Side-chain changes in a minibinder against a Klebsiella pneumoniae TetR/AcrR regulator

The target is a TetR/AcrR family transcriptional regulator from Klebsiella pneumoniae. The site is largely helical and rich in leucine and phenylalanine, with loops and some charged residues. The binder has 68 residues and three helices. All structures are computed, and each outcome is a model's assessment of the predicted interface rather than a measurement.

Target sequence: MARPTLHDKSETLGRAIHVFWRKGFSNTSIKDLEMALDMRPGSIYASFDSKAGLFTQALSVYATHQADKTRSVIQAQQNPLDGLLTLLCCFAQEKPDGQPSYACFLVKSLLEMENDEGEMKNLIRQHLLTMESIFGEYFQ

Starting binder: PSLEGLSPRERAQVLRRRLVARLDEEARRVLATEPDGREKFRRLYRIYLRAAGADIPGARERIIRIFQ

Modelled complex:
Amino acid sequence: MARPTLHDKSETLGRAIHVFWRKGFSNTSIKDLEMALDMRPGSIYASFDSKAGLFTQALSVYATHQADKTRSVIQAQQNPLDGLLTLLCCFAQEKPDGQPSYACFLVKSLLEMENDEGEMKNLIRQHLLTMESIFGEYFQ
Amino acid sequence: PSLEGLSPRERAQVLRRRLVARLDEEARRVLATEPDGREKFRRLYRIYLRAAGADIPGARERIIRIFQ
């Protein structure tokens, strides 16, 4: 059902981002994903290979959206450093929609995986370094 | 103000605001003292990462360690 399916893959990954952001990777069960994505486990596996595969793609979609948002904030300020300071100030504010954590999804996930010896910590770290590179294009 | 009598949510909110205020002071110091634009940006970006994890215990030191 999810492979060339009735669901938009982008919408599915948006729902996965929300679940993983709220609960974290380890605390999100396959049943949680079934309900949140409106997909049977077999369809989730067929589309994403595994819970880890789905999480990796969710992180990538989030990273892309955050990079675009960051460019917009920095470009809206005549001084890119003021844009970065604006982003810092946003983290002082309470999330109005009842989110249980105020941490960025990438940073929260990196810390959850910090002791992971596998590929996932390095993928998250690379997303954050890619964002650093994008910021850097505005400071020379 | 004291953290006594605060709910877990209230405590987290106060601690987050204190941490962000401290990180903002650090950012302003970098702006004032670091002469190189690229290094100024690198330092500010690392402050941003710590702020993005501010409500996670020990995040500052753990993020610094991860990016050493």

Each trial alters the baseline, the best design so far, and is compared with it. Changes always refer to binder residues.

Trial 1 combines R38Y/D55W. R38, in helix 2, grazes target Q140, while loop residue D55 contacts target Y102 and hydrogen bonds to the backbone of Y102 and A103. The ranking is essentially unchanged, so the baseline stays. Y38 meets target G136, and W55 keeps the Y102 contact without the hydrogen bonds. The changes may be individually neutral or may offset each other.

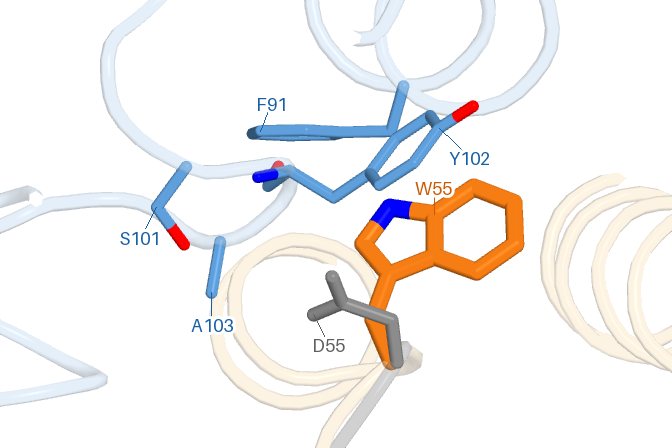
D55W beside target F91, S101, Y102 and A103, with the old side chain in gray, the new one in orange and target residues in blue. In every panel, a dashed line is a polar contact in that particular model; the description keeps to bonds found in a majority of the models.

Trial 2 makes K40F in helix 2, where the lysine lies against target L81. The variant ranks worse and is dropped. It cannot be placed reliably on the target, so no contacts explain why a hydrophobic ring fares poorly near a leucine.

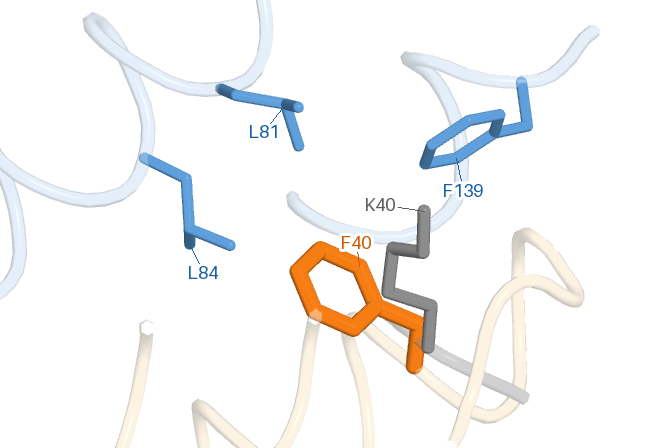
K40F with target L81, L84 and F139.

Trial 3 tests R42F, replacing a helix 2 arginine that only brushes target E132. The predicted effect is negative, and the binding mode becomes uncertain. Losing a positive charge near the glutamate may contribute. R42 is retained.

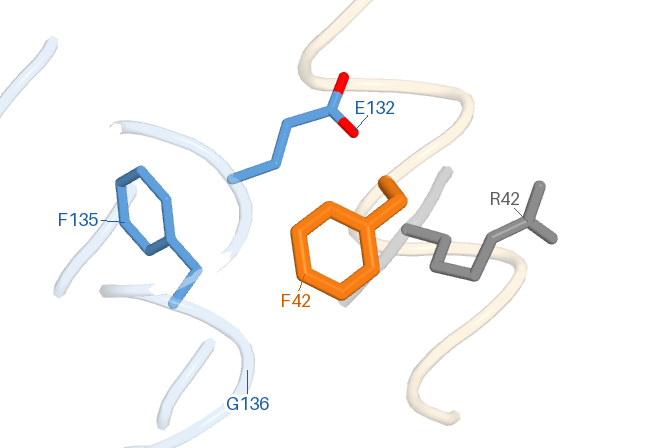
R42F near target E132, F135 and G136.

In trial 4, F67R replaces the helix 3 ring that contacts target L110, R125, L128 and L129. This variant underperforms in silico and is set aside, with no dependable placement. A positive charge is probably ill suited to a patch of leucines and an arginine.

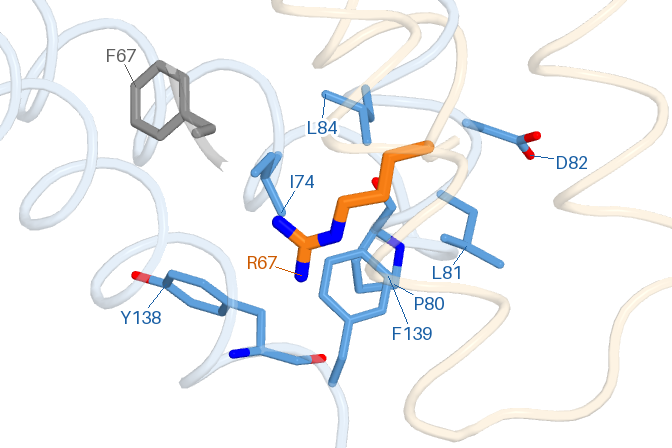
F67R laid onto the earlier design's pose, with target I74, P80, L81, D82, L84, Y138 and F139.

Trial 5 removes a hydroxyl from helix 2 with Y45F. The tyrosine touches target M131, E132 and F135 and hydrogen bonds to the backbone of L128. The modelled interaction gets much stronger, and Y45F enters the baseline. F45 keeps those contacts and rests against L128, while binder L44 gains target F135 and binder Y48 gains target M131. This mostly nonpolar spot appears to prefer a plain ring, which may let the helix settle more closely.

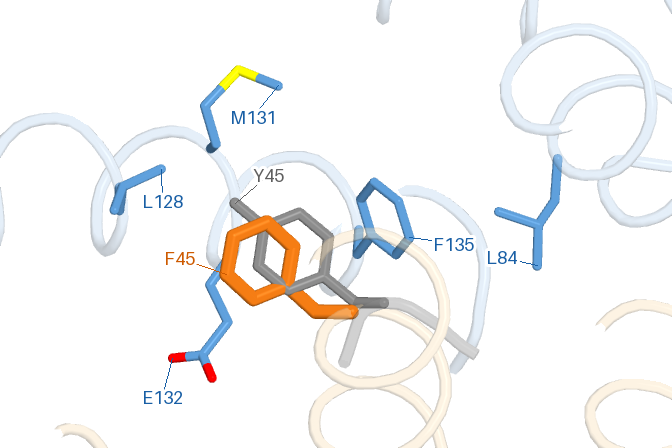
Y45F among target L84, L128, M131, E132 and F135.

Trial 6, F45G, removes the side chain that now contacts target L128, M131, E132 and F135. The design ranks far lower, its position on the target is unresolved, and F45 stays. Glycine presumably leaves the space empty and may also destabilize the helix.

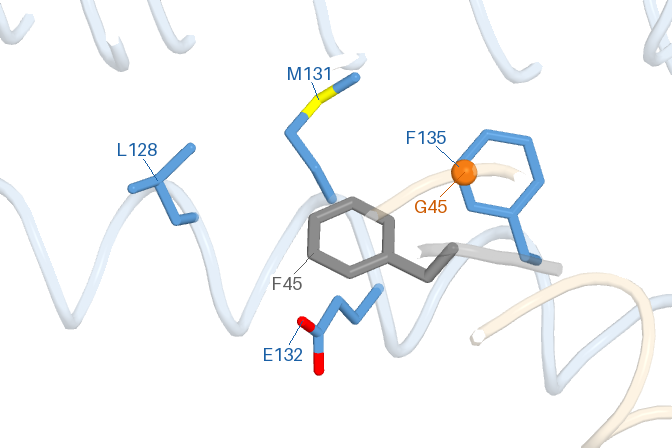
F45G with target L128, M131, E132 and F135.

Trial 7 introduces D55Y in the loop, where the baseline's aspartate touches target Y102. The predicted effect is strongly negative, and the change is discarded. No reliable arrangement emerges. Bulk alone is a poor explanation, since tryptophan was tolerated here in trial 1, although alongside R38Y and before Y45F.

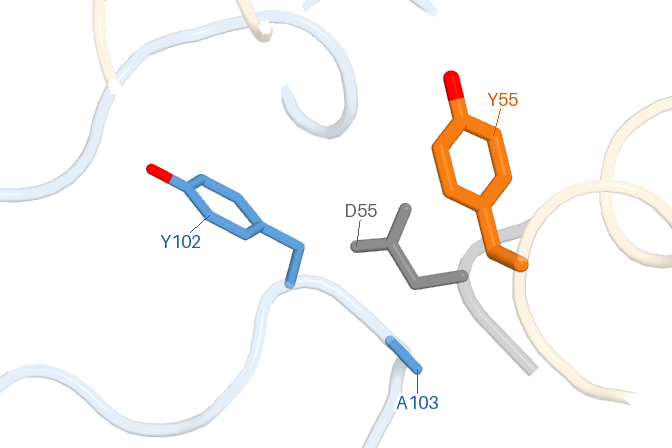
D55Y laid onto the earlier design's pose, near target Y102 and A103.

Trial 8 makes A52V in helix 2. The alanine touches target F91, and its backbone hydrogen bonds to that of target C104. The variant ranks far worse, so alanine remains. V52 contacts only target A103, and binder L44, F45 and Y48 lose target F135, L128 and L87, respectively. A larger side chain likely displaces the helix at this close approach.

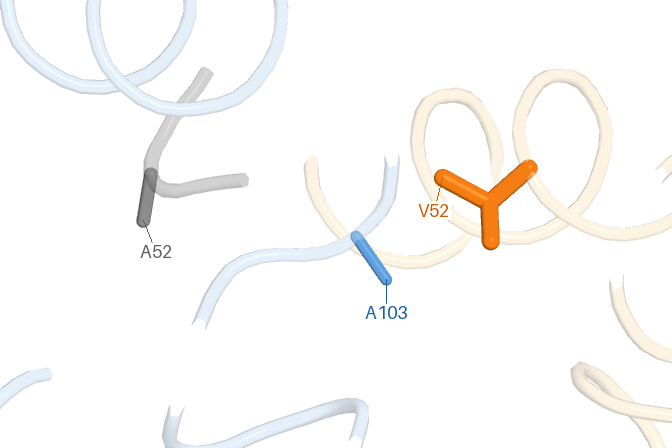
A52V near target A103, with the old binder laid onto the new pose.

Trial 9 tests I56F, at a loop residue nestled against target A103, K108 and L111. The modelled interaction gets much weaker, and I56 is kept. F56 has the same partners and binder Y48 gains target L88, but V20, D24 and R28 in helix 1 lose target L88, L85 and L81. Accommodating the ring may tilt the binder away from that distant leucine patch.

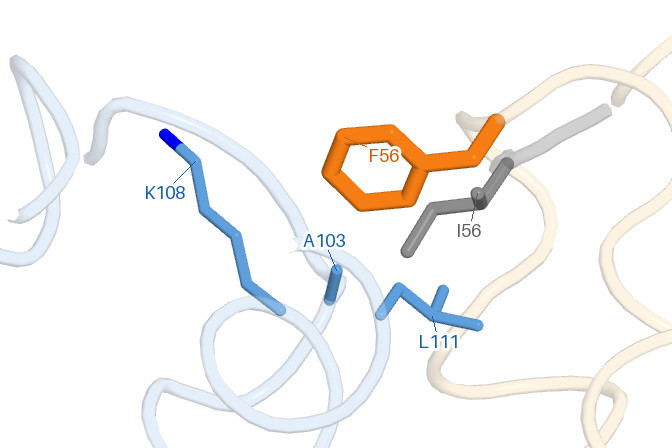
I56F against target A103, K108 and L111.

Trial 10, F45A, substitutes a methyl group for the ring facing target L128, M131, E132 and F135. It underperforms by a wide margin in silico, lacks a trustworthy placement and is not adopted. Because alanine favors helices, this result suggests that the missing ring, more than flexibility, also accounts for the glycine result.

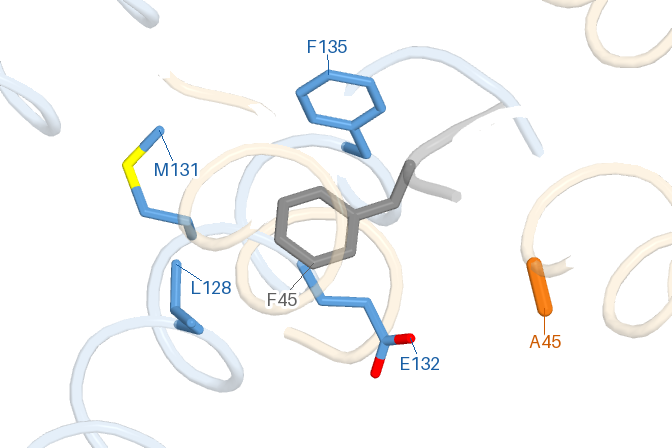
F45A laid onto the earlier design's pose, with target L128, M131, E132 and F135.

Trial 11 makes F41V in helix 2, where the phenylalanine contacts target E132, F135 and G136. The variant ranks higher and becomes the baseline. V41 leaves E132, keeps F135 and G136, and reaches target F139 and Q140, although binder R42 loses a salt bridge to E132. A compact side chain may fit better against the flat stretch of target helix at G136.

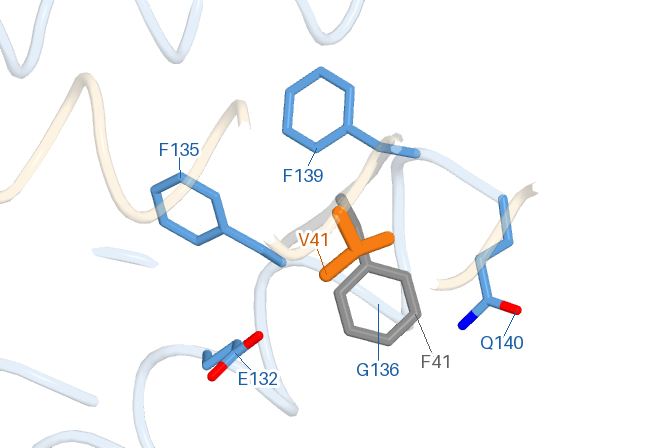
F41V with target E132, F135, G136, F139 and Q140.

Trial 12 pairs F45H/I47Y in helix 2. F45 sits against target L128, M131, E132 and F135, and I47 against target L88. The pair ranks far worse and is dropped. H45 hydrogen bonds to the L128 backbone, as the original tyrosine did, Y47 scarcely reaches L88, and binder L49 gains L128. Renewed polarity at 45 would fit the earlier results, but the reduced contact at 47 could also be responsible.

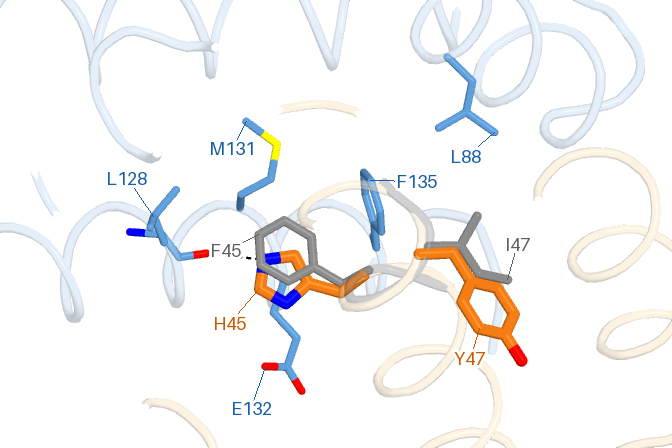
F45H/I47Y with target L88, L128, M131, E132 and F135.

Trial 13 combines R42H/R62F. R42 lightly touches target E132, while R62, in helix 3, contacts target L111, hydrogen bonds to its backbone and forms a salt bridge with target E114. The predicted effect is negative, and both arginines stay. H42 hydrogen bonds to E132, and F62 lies against target L110, L111 and E114 without the polar bonds. Binder R9 and I66 lose target E94 and E114, respectively. The lost salt bridge is a plausible cause, though neither change is isolated.

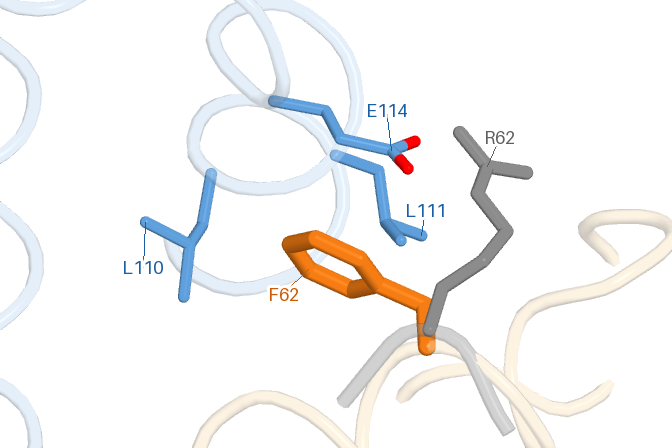
R62F beside target L110, L111 and E114.

Trial 14 makes R62W alone, replacing the arginine bonded to target L111 and E114. The modelled interaction gets weaker, so the baseline stands. W62 spreads over target V107, L110, L111 and E114, but binder I66 loses L110 and E114, and binder F67 loses L110. With trial 13, this suggests that a ring cannot replace the arginine's polar bonds and may crowd its neighbors.

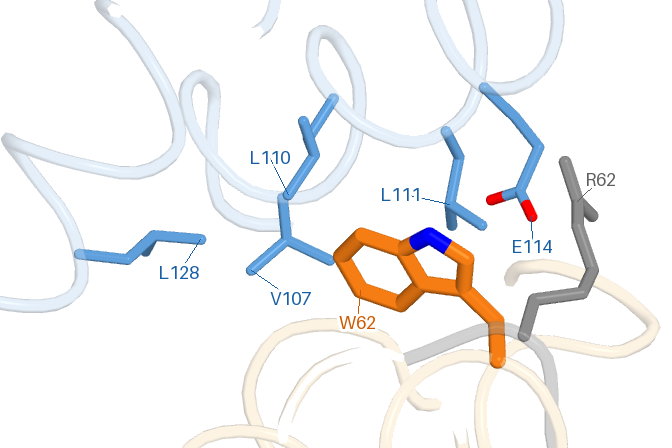
R62W with target V107, L110, L111, E114 and L128.

Trial 15 alters helix 1 with V20I/D24M. V20 touches target L88 and C89, and D24 touches target L85. The pair outperforms the baseline in silico and is carried forward. I20 contacts target L88, F91 and A92, and M24 spans L85 and L88. Binder R16 gains a hydrogen bond to the F91 backbone, R17 meets A92 and Y48 meets L88, while R9 loses target E94 and R16 loses a contact with A92. Better nonpolar coverage and removal of a charge beside leucine probably help, but the credit cannot be divided.

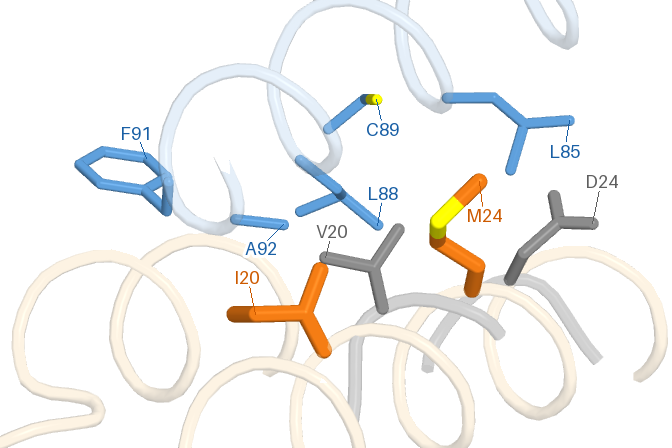
V20I/D24M against target L85, L88, C89, F91 and A92.

Trial 16 tests R16M in helix 1. The arginine touches target Y102 and hydrogen bonds to the backbone of target F91, A92 and Q93. The ranking hardly moves, and R16 is retained. M16 rests on F91 and A92. Binder I20 trades those residues for target C89, M24 gains target L81 and L84, and binder L44 loses L84. Nonpolar contact may compensate for the missing hydrogen bonds.

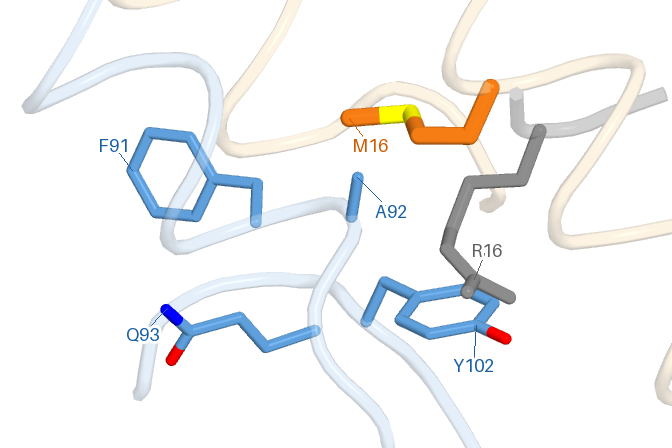
R16M near target F91, A92, Q93 and Y102.

Trial 17 makes A52Y, where the alanine contacts target F91 and V107 and shares a backbone hydrogen bond with target C104. The variant ranks far lower and is discarded. Y52 keeps that bond and adds another to the backbone of target L87, but binder R16 loses its bond to F91, and binder R17 and Y48 lose target A92 and L88. As with valine, added bulk seems to disturb the surrounding fit.

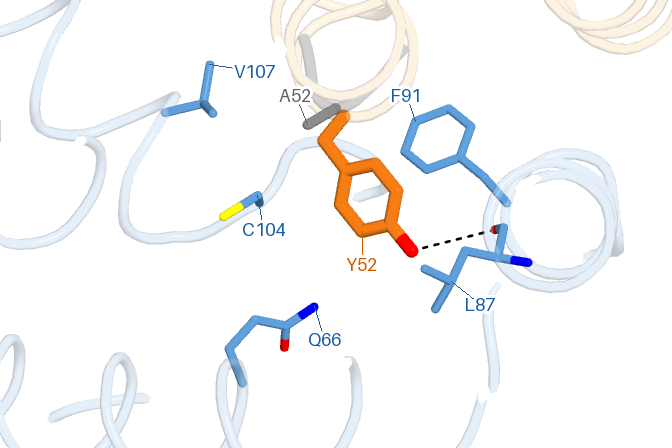
A52Y among target Q66, L87, F91, C104 and V107.

Trial 18 pairs Y48K/A51G in helix 2. Y48 contacts target L87, L88, F91, M131 and F135, and A51 touches F91. The predicted effect is strongly negative, with no well-defined complex, and the baseline stays. Lysine brings charge into a hydrophobic cluster, while glycine removes a contact and may loosen the helix. Either could contribute.

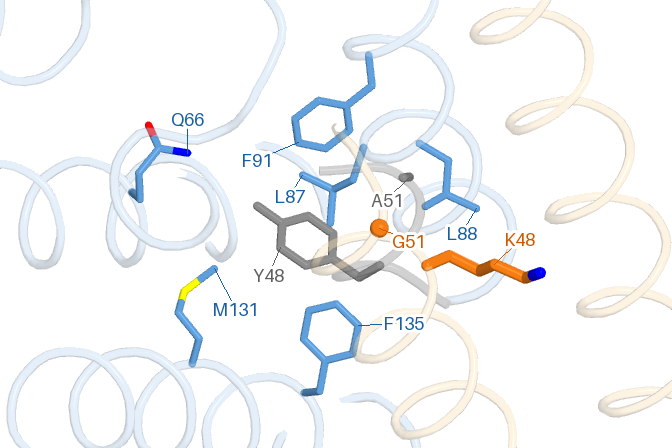
Y48K/A51G laid onto the earlier design's pose, with target Q66, L87, L88, F91, M131 and F135.

Trial 19 makes D36L at a loop residue touching target Q140. It ranks about level with the baseline and is not adopted. L36 only skims target F139 and Q140. Binder V41 gains Q140, while binder I20 and I66 lose target L88 and K121. The position seems too peripheral for leucine to add much.

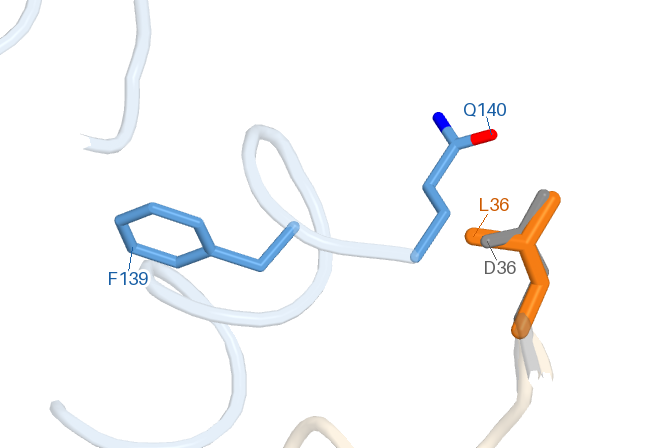
D36L near target F139 and Q140.

The best design overall is that of trial 15, which carries V20I/D24M/F41V/Y45F. It ranks far better than the starting binder, and its interface is predicted with confidence.

Final binder: PSLEGLSPRERAQVLRRRLIARLMEEARRVLATEPDGREKVRRLFRIYLRAAGADIPGARERIIRIFQ

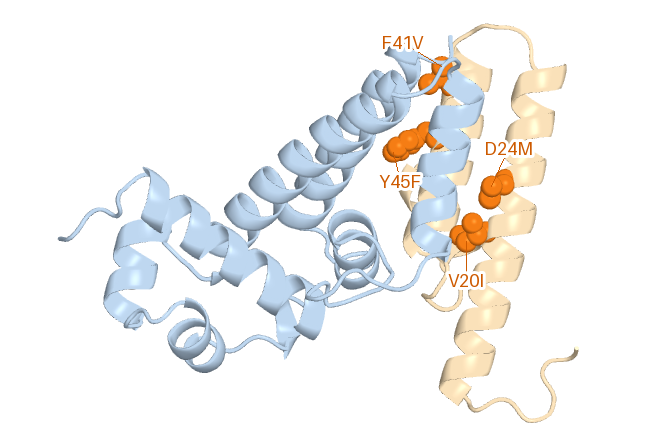
The final complex, with the target in pale blue, the binder in pale orange and side chains that differ from the start as orange spheres.

For this target, the predictions favor a closely fitted hydrophobic core on binder helix 2. Position 45 does best with phenylalanine against target L128, M131, E132 and F135, and less well with tyrosine or very small residues. Y48 spans the adjoining hydrophobic cluster, although it was changed only in a pair. Valine is preferred to phenylalanine at 41, and alanine to larger residues at 52, where the backbone meets target C104.

Around this core, the predictions favor isoleucine at 20 together with methionine at 24 over target L85 and L88, isoleucine at 56, phenylalanine at 67 among the target leucines, and arginine at 62 beside target E114. Positions 16 and 36 tolerate the nonpolar replacements tried. They disfavor introducing charge into the hydrophobic patches, phenylalanine at 40, 42 or 56, tyrosine at 55, and aromatic rings at 62. An added hydrogen bond or a larger contact surface does not by itself improve predicted binding, particularly when neighboring contacts are lost.